# Substitutions in a minibinder against a DUF465 domain-containing protein

Target, DUF465 domain-containing protein: MTAVRPSAHRIGPPVMLDDATIVRRREALEHEYGTLHDLIVKRNGIGLNPQERIALRKLEALDYLEGE

Starting binder: SVIEEARRALDAGDYERAASILDAAAKSLGKSDRQQRSAFVTHLNNMLDKIEFAKEDPENSEEYLEQAREYFEQAATFLSKIEALQ

All structures and binding effects here are model predictions, so experiments could give different results.

## The central face of helix 3

The first mutant, p.Phe40Met, replaces a ring in binder helix 3 that rests against target Tyr64. It is predicted to bind worse than its parent, the starting design. No reliable binding geometry emerges, possibly because flexible methionine supports the tyrosine less well than an aromatic ring does.

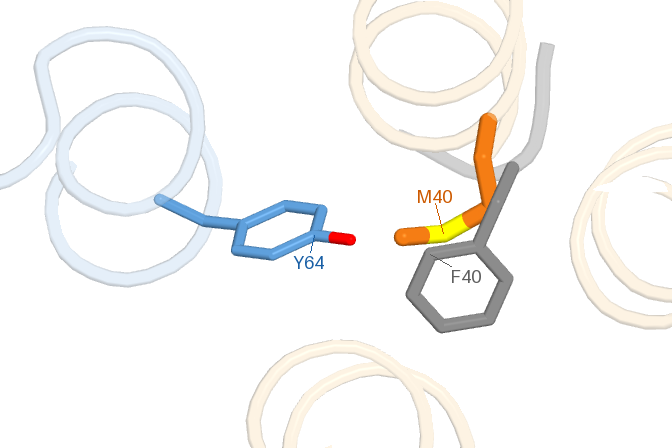
Binder p.Phe40Met beside target Tyr64, with the old side chain gray, the new one orange and the target blue. The close-ups each come from a single predicted structure, whose polar contacts are dashed; some don't hold up in repeat predictions, and the text doesn't count them.

In p.Leu48Lys, a binder leucine contacting target Ile54, Arg57 and Lys58 becomes charged. Predicted affinity increases, and this mutant becomes the parent. Lys48 keeps only the Arg57 contact, and the binder shifts. Its Arg34 gains contacts with target Leu17 and Ile22, its Asp23 escapes the like charge of target Glu60, and its Glu16 loses salt bridges to target Arg53 and Arg57. Lysine beside arginine offers no obvious attraction, so the benefit may come from the repositioning.

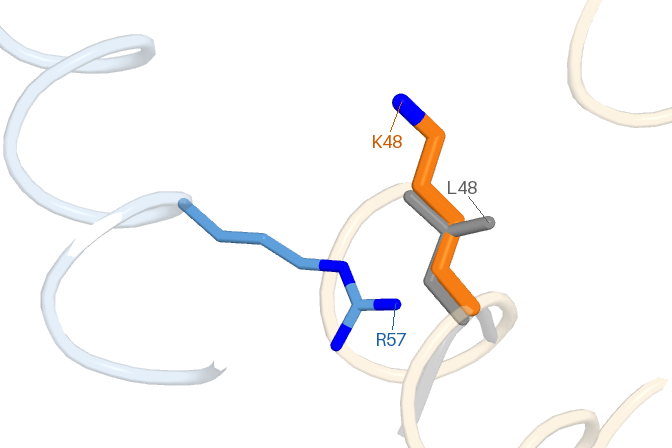
Binder p.Leu48Lys near target Arg57, with the old binder superimposed on the new pose.

## The two ends of helix 3

The mutant p.Arg34His + p.Val41Leu + p.Glu52Gln spans the helix. Binder Arg34 forms a salt bridge with target Asp19 and hydrogen bonds to the target backbone at Leu17 and Leu65. Binder Val41 meets target Ala61 and Tyr64, and binder Glu52 meets target Arg53. The combination is predicted to bind far more weakly. The binder cannot be placed with confidence, and the individual effects cannot be separated.

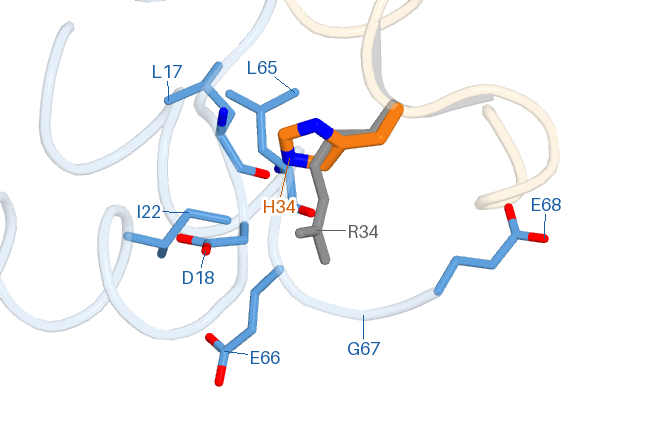
Binder p.Arg34His overlaid on the parent's pose, near target Leu17, Ile22 and Leu65.

On its own, p.Arg34Lys retains the positive charge facing target Asp19. Predicted affinity decreases sharply, and no dependable pose remains. Charge alone appears insufficient in this parent, perhaps because lysine's amine cannot bridge several partners as arginine's guanidinium group does.

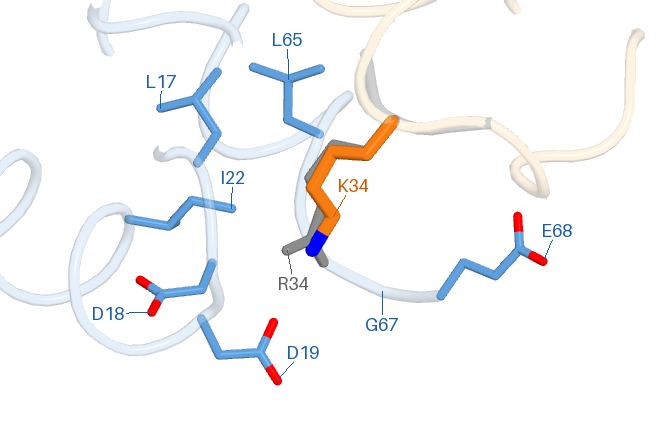
Binder p.Arg34Lys overlaid on the parent's pose, near target Leu17, Asp19 and Leu65.

At the opposite end, p.Glu56Leu replaces a binder glutamate that forms a salt bridge with target Arg53. The substitution is predicted to destabilize the complex. Leucine only grazes target Pro50, and although binder Glu52 takes over the pairing with Arg53, this seems not to compensate.

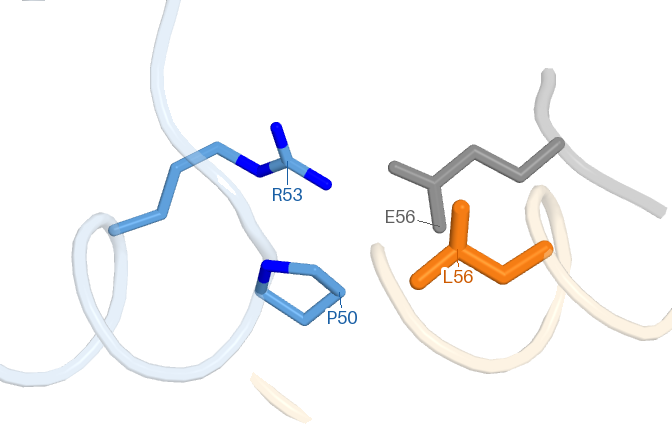
Binder p.Glu56Leu with target Pro50 and Arg53.

With p.Lys48Gln, the binder side chain lying against target Arg57 becomes neutral. This mutant is predicted to bind more weakly. Glutamine preserves the contact, but binder Asn45 loses its hydrogen bond to the Arg57 backbone, suggesting an indirect cost.

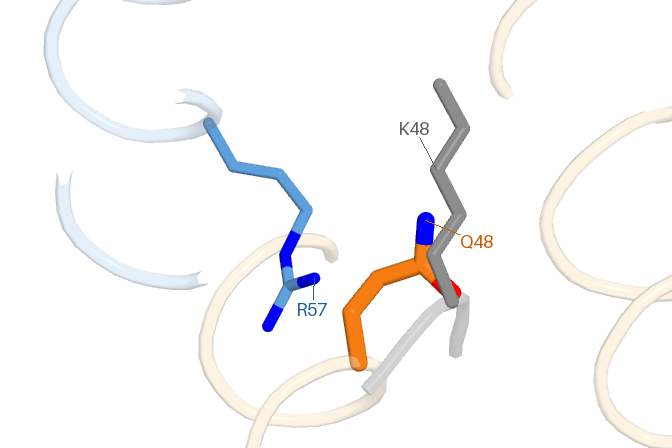
Binder p.Lys48Gln beside target Arg57.

## Around target Tyr64 and Leu65

The mutant p.Lys27Tyr + p.Lys31His + p.Ser38Lys alters binder residues that, respectively, brush target Tyr64, hydrogen-bond to its backbone and sit against target Leu65. It is predicted to bind much worse, and its placement becomes uncertain. A long lysine may crowd the space that serine occupies, although either accompanying substitution could also be responsible.

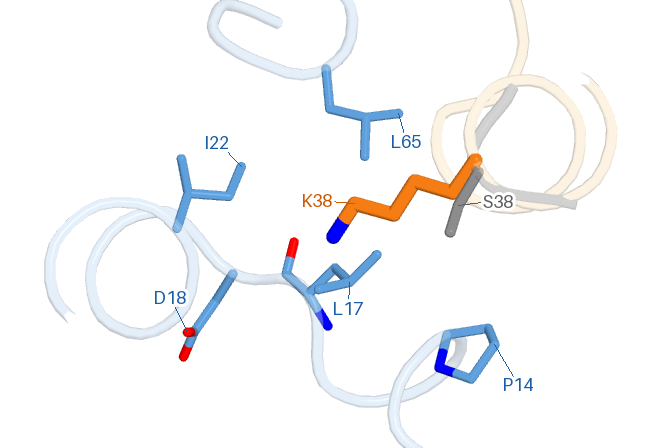
Binder p.Ser38Lys overlaid on the parent's pose, near target Leu17, Ile22 and Leu65.

In p.Lys31Asn + p.Arg34Ser + p.Lys48Tyr, the original residues supply the bond to the target Tyr64 backbone, the network around target Asp19 and the contact with target Arg57. Predicted affinity decreases greatly, with no well-defined complex. Serine is probably too short to reach arginine's partners, but its effect is not isolated.

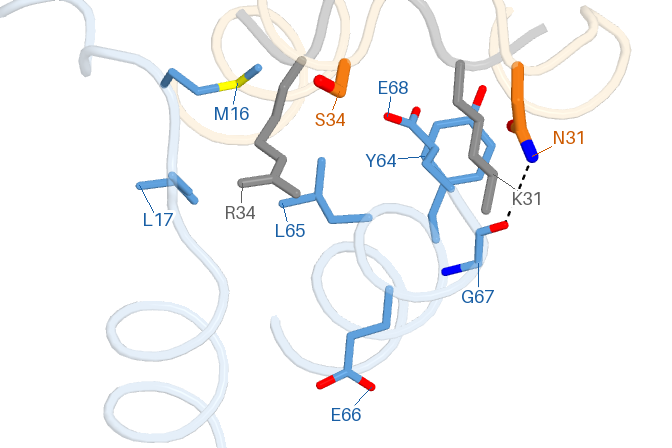
Binder p.Lys31Asn + p.Arg34Ser near target Leu17, Tyr64 and Leu65.

The substitution p.Arg37Val changes a binder arginine that both lies along target Tyr64 and hydrogen-bonds to its backbone. It is predicted to destabilize the complex severely. The model finds no convincing arrangement, plausibly because valine has neither the reach nor the side-chain donors for this double role.

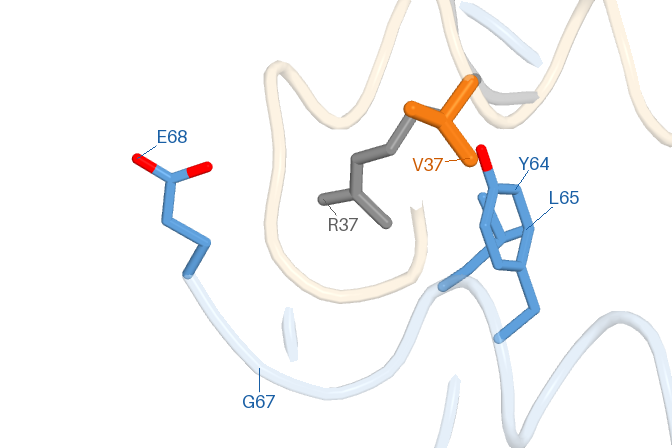
Binder p.Arg37Val overlaid on the parent's pose, near target Tyr64, Leu65 and Glu68.

## The flanks near target Arg53 and Tyr64

In p.Glu52Tyr, an aromatic ring replaces the binder carboxylate adjoining target Arg53. The mutant is predicted to bind worse. Tyrosine still contacts Arg53, but binder Glu56 loses its salt bridge there, and binder Asn45 loses its bond to the target Arg57 backbone. The bulkier ring may disturb these neighbouring polar interactions.

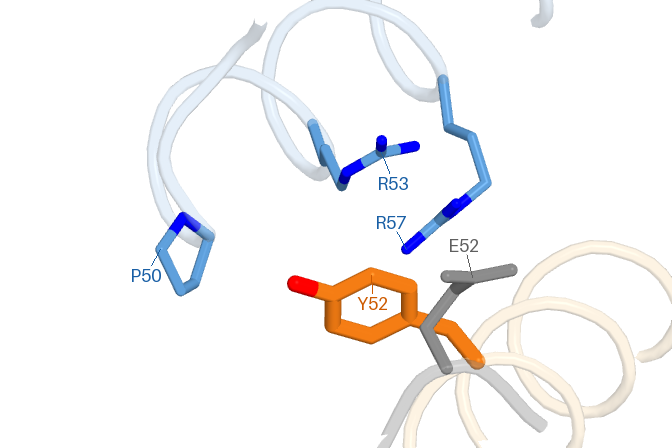
Binder p.Glu52Tyr with target Pro50, Arg53 and Arg57.

In binder helix 2, p.Ala26Ile enlarges a residue in marginal contact with target Tyr64. Predicted affinity decreases. Isoleucine finds no lasting partner, and the binder moves. Its Ser38 gains a bond to the target Leu17 backbone, while its Arg34 and Arg37 lose theirs to target Leu17 and Tyr64. The branched side chain may be hard to accommodate in the parent's orientation.

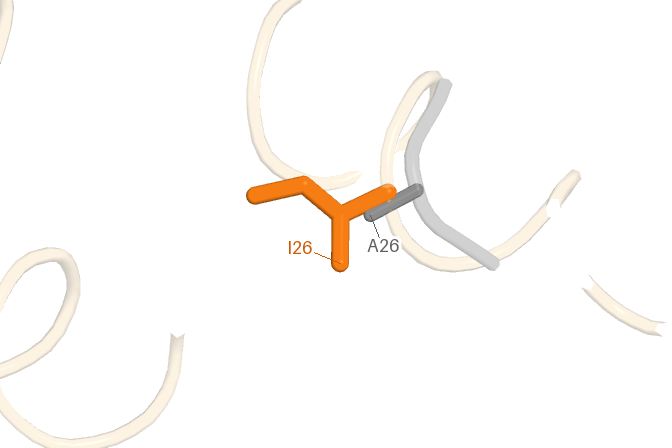
Binder p.Ala26Ile, with the old binder superimposed on the new pose and no target residue close enough to draw.

The mutant p.Phe53Asn exchanges a binder ring that just reaches target Arg53 for a small amide. It is predicted to bind more weakly, though with some doubt. Asparagine makes no persistent target contact, but so small a contact change explains little.

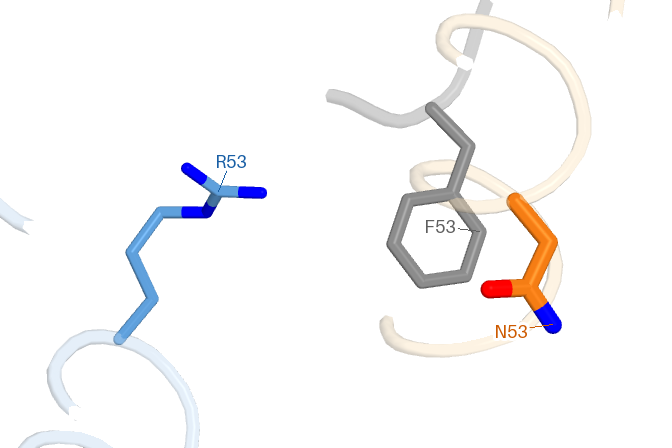
Binder p.Phe53Asn beside target Arg53.

## The target's N-terminal region and adjoining contacts

With p.Gln35Tyr, a binder glutamine lightly touching target Val15 becomes aromatic. This substitution is predicted to destabilize the complex. Tyrosine settles against target Met16 and binder Ala39 meets target Pro14, but binder Arg34 loses its packing against target Leu17. The new contacts may be worth less than the one displaced.

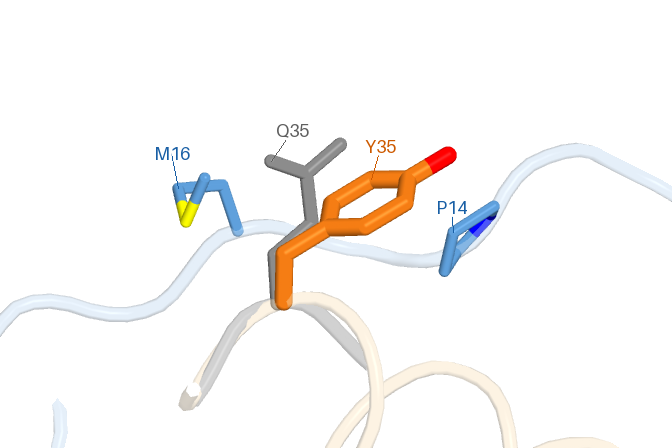
Binder p.Gln35Tyr near target Pro14 and Met16, with the old binder superimposed on the new pose.

The substitution p.Ala39Gly removes a binder methyl group that has no consistent target partner. The mutant is predicted to bind more tightly and becomes the parent. Glycine also lacks a steady contact, but binder Arg37 gains a salt bridge with target Glu68. A subtle adjustment of helix 3 is possible, although the local contacts do not explain the gain.

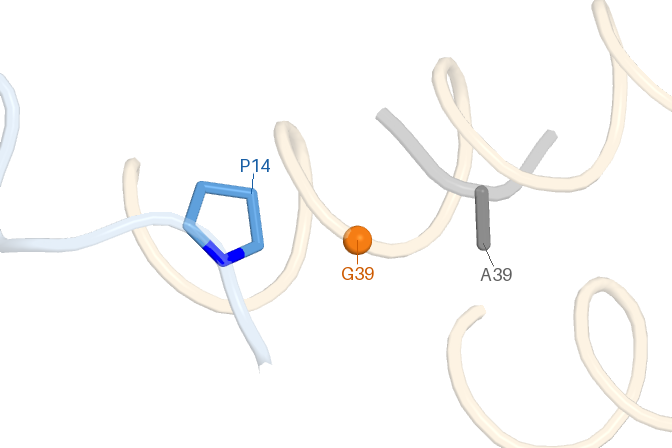
Binder p.Ala39Gly near target Pro14.

In this parent, p.Arg34Lys replaces an arginine that engages target Glu68 as well as Leu17, Asp19, Ile22 and Leu65. The mutant is predicted to bind far worse, again without a trustworthy pose. As a lone substitution, lysine apparently cannot sustain this network.

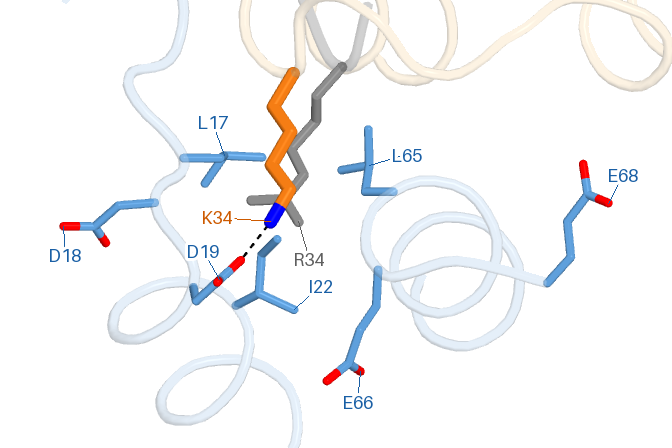
Binder p.Arg34Lys among target Leu17, Asp19, Leu65 and Glu68.

The mutant p.Arg34Lys + p.Lys48Leu + p.Glu63Ser changes the same arginine, restores leucine beside target Arg57 and shortens a binder helix 4 residue that has no stable target contact. Predicted affinity increases, and all three substitutions pass into the parent.

Binder Lys34 keeps only the salt bridge to target Asp19, binder Leu48 rests on target Arg57, and binder Ser63 hydrogen-bonds to target His9. The binder also shifts, so that its Ser38 bonds to the target Leu17 backbone and its His43 meets target Pro14. Its Arg37 and Asn45 give up interactions with target Glu68 and Arg57, respectively. Since p.Arg34Lys alone is strongly unfavorable, one or both companions presumably permit an arrangement less dependent on arginine, but neither can be credited individually.

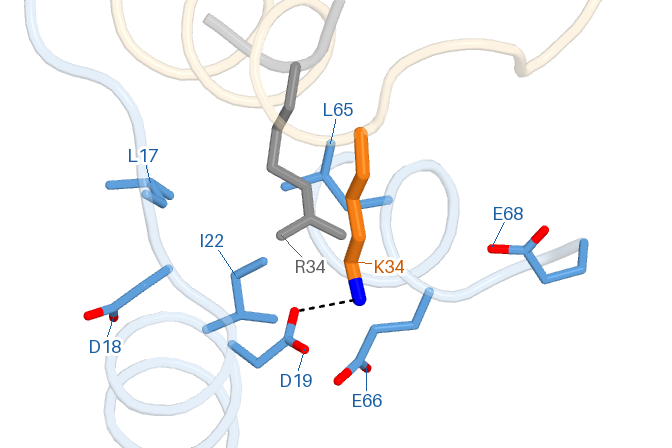
Binder p.Arg34Lys in the triple mutant, with target Leu17, Asp19, Ile22 and Leu65.

In p.Ala26Gly + p.Lys31Ala + p.Glu66Asp, the original binder residues respectively skim target Tyr64, lie against it and faintly contact target Arg5. The mutant is predicted to bind much more weakly. Binder Gly26 still skims Tyr64, binder Ala31 has no regular partner, and binder Asp66 just reaches target Ser7. Lost packing around Tyr64 and a more flexible helix 2 may contribute, but the substitutions are not tested separately.

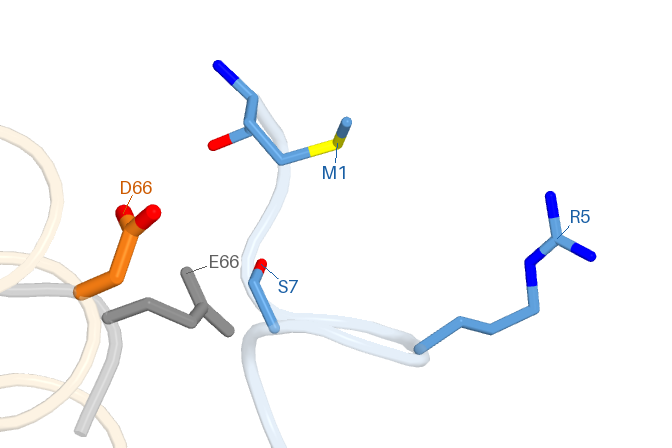
Binder p.Glu66Asp with target Met1, Arg5 and Ser7.

## The whole interface

The best design is p.Arg34Lys + p.Ala39Gly + p.Glu63Ser relative to the start, with position 48 back at leucine. It is predicted to bind far better than the starting binder, and its interface is modelled with confidence.

Best binder: SVIEEARRALDAGDYERAASILDAAAKSLGKSDKQQRSGFVTHLNNMLDKIEFAKEDPENSESYLEQAREYFEQAATFLSKIEALQ

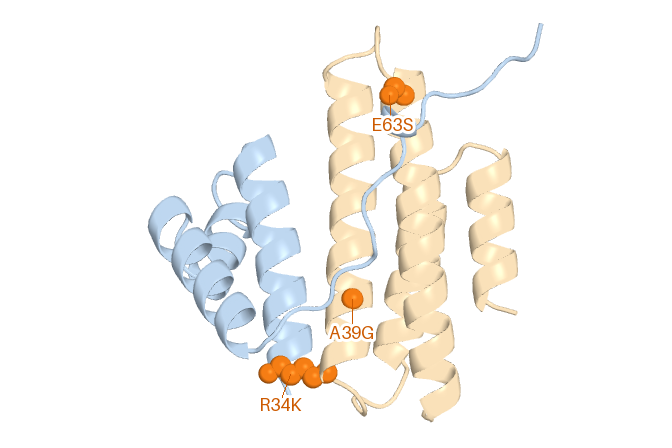
The final complex, with the target pale blue, the binder pale orange and side chains that differ from the start as orange spheres.

The predictions favor a binder whose helix 3 joins the target's Pro14–Leu17 loop to the helix bearing target Arg57 and Tyr64. Binder Lys27, Lys31, Arg37 and Val41 surround Tyr64 with aliphatic surface, and Arg37 also bonds to its backbone. Polar binder residues Gln35, Ser38 and His43 hydrogen-bond to the loop backbone. Charges pair at either end, binder Lys34 with target Asp19 and binder Asp49 with target Arg57 and Lys58. From binder helix 4, Ser63 reaches target His9, while Gln67, Glu70, Tyr71 and Gln74 cover target Ile11, and Phe78 covers target Pro14 and Met16.

At binder position 34, the predictions favor a positive side chain, with lysine succeeding only alongside Leu48 and Ser63. They prefer glycine to alanine at 39, whereas the choice between lysine and leucine at 48 appears to depend on context. In the parents tested, they disfavor shortening binder Arg37, exchanging the Phe40 ring for methionine, replacing the Glu56 charge with leucine, and adding bulk at 26, 35 or 52.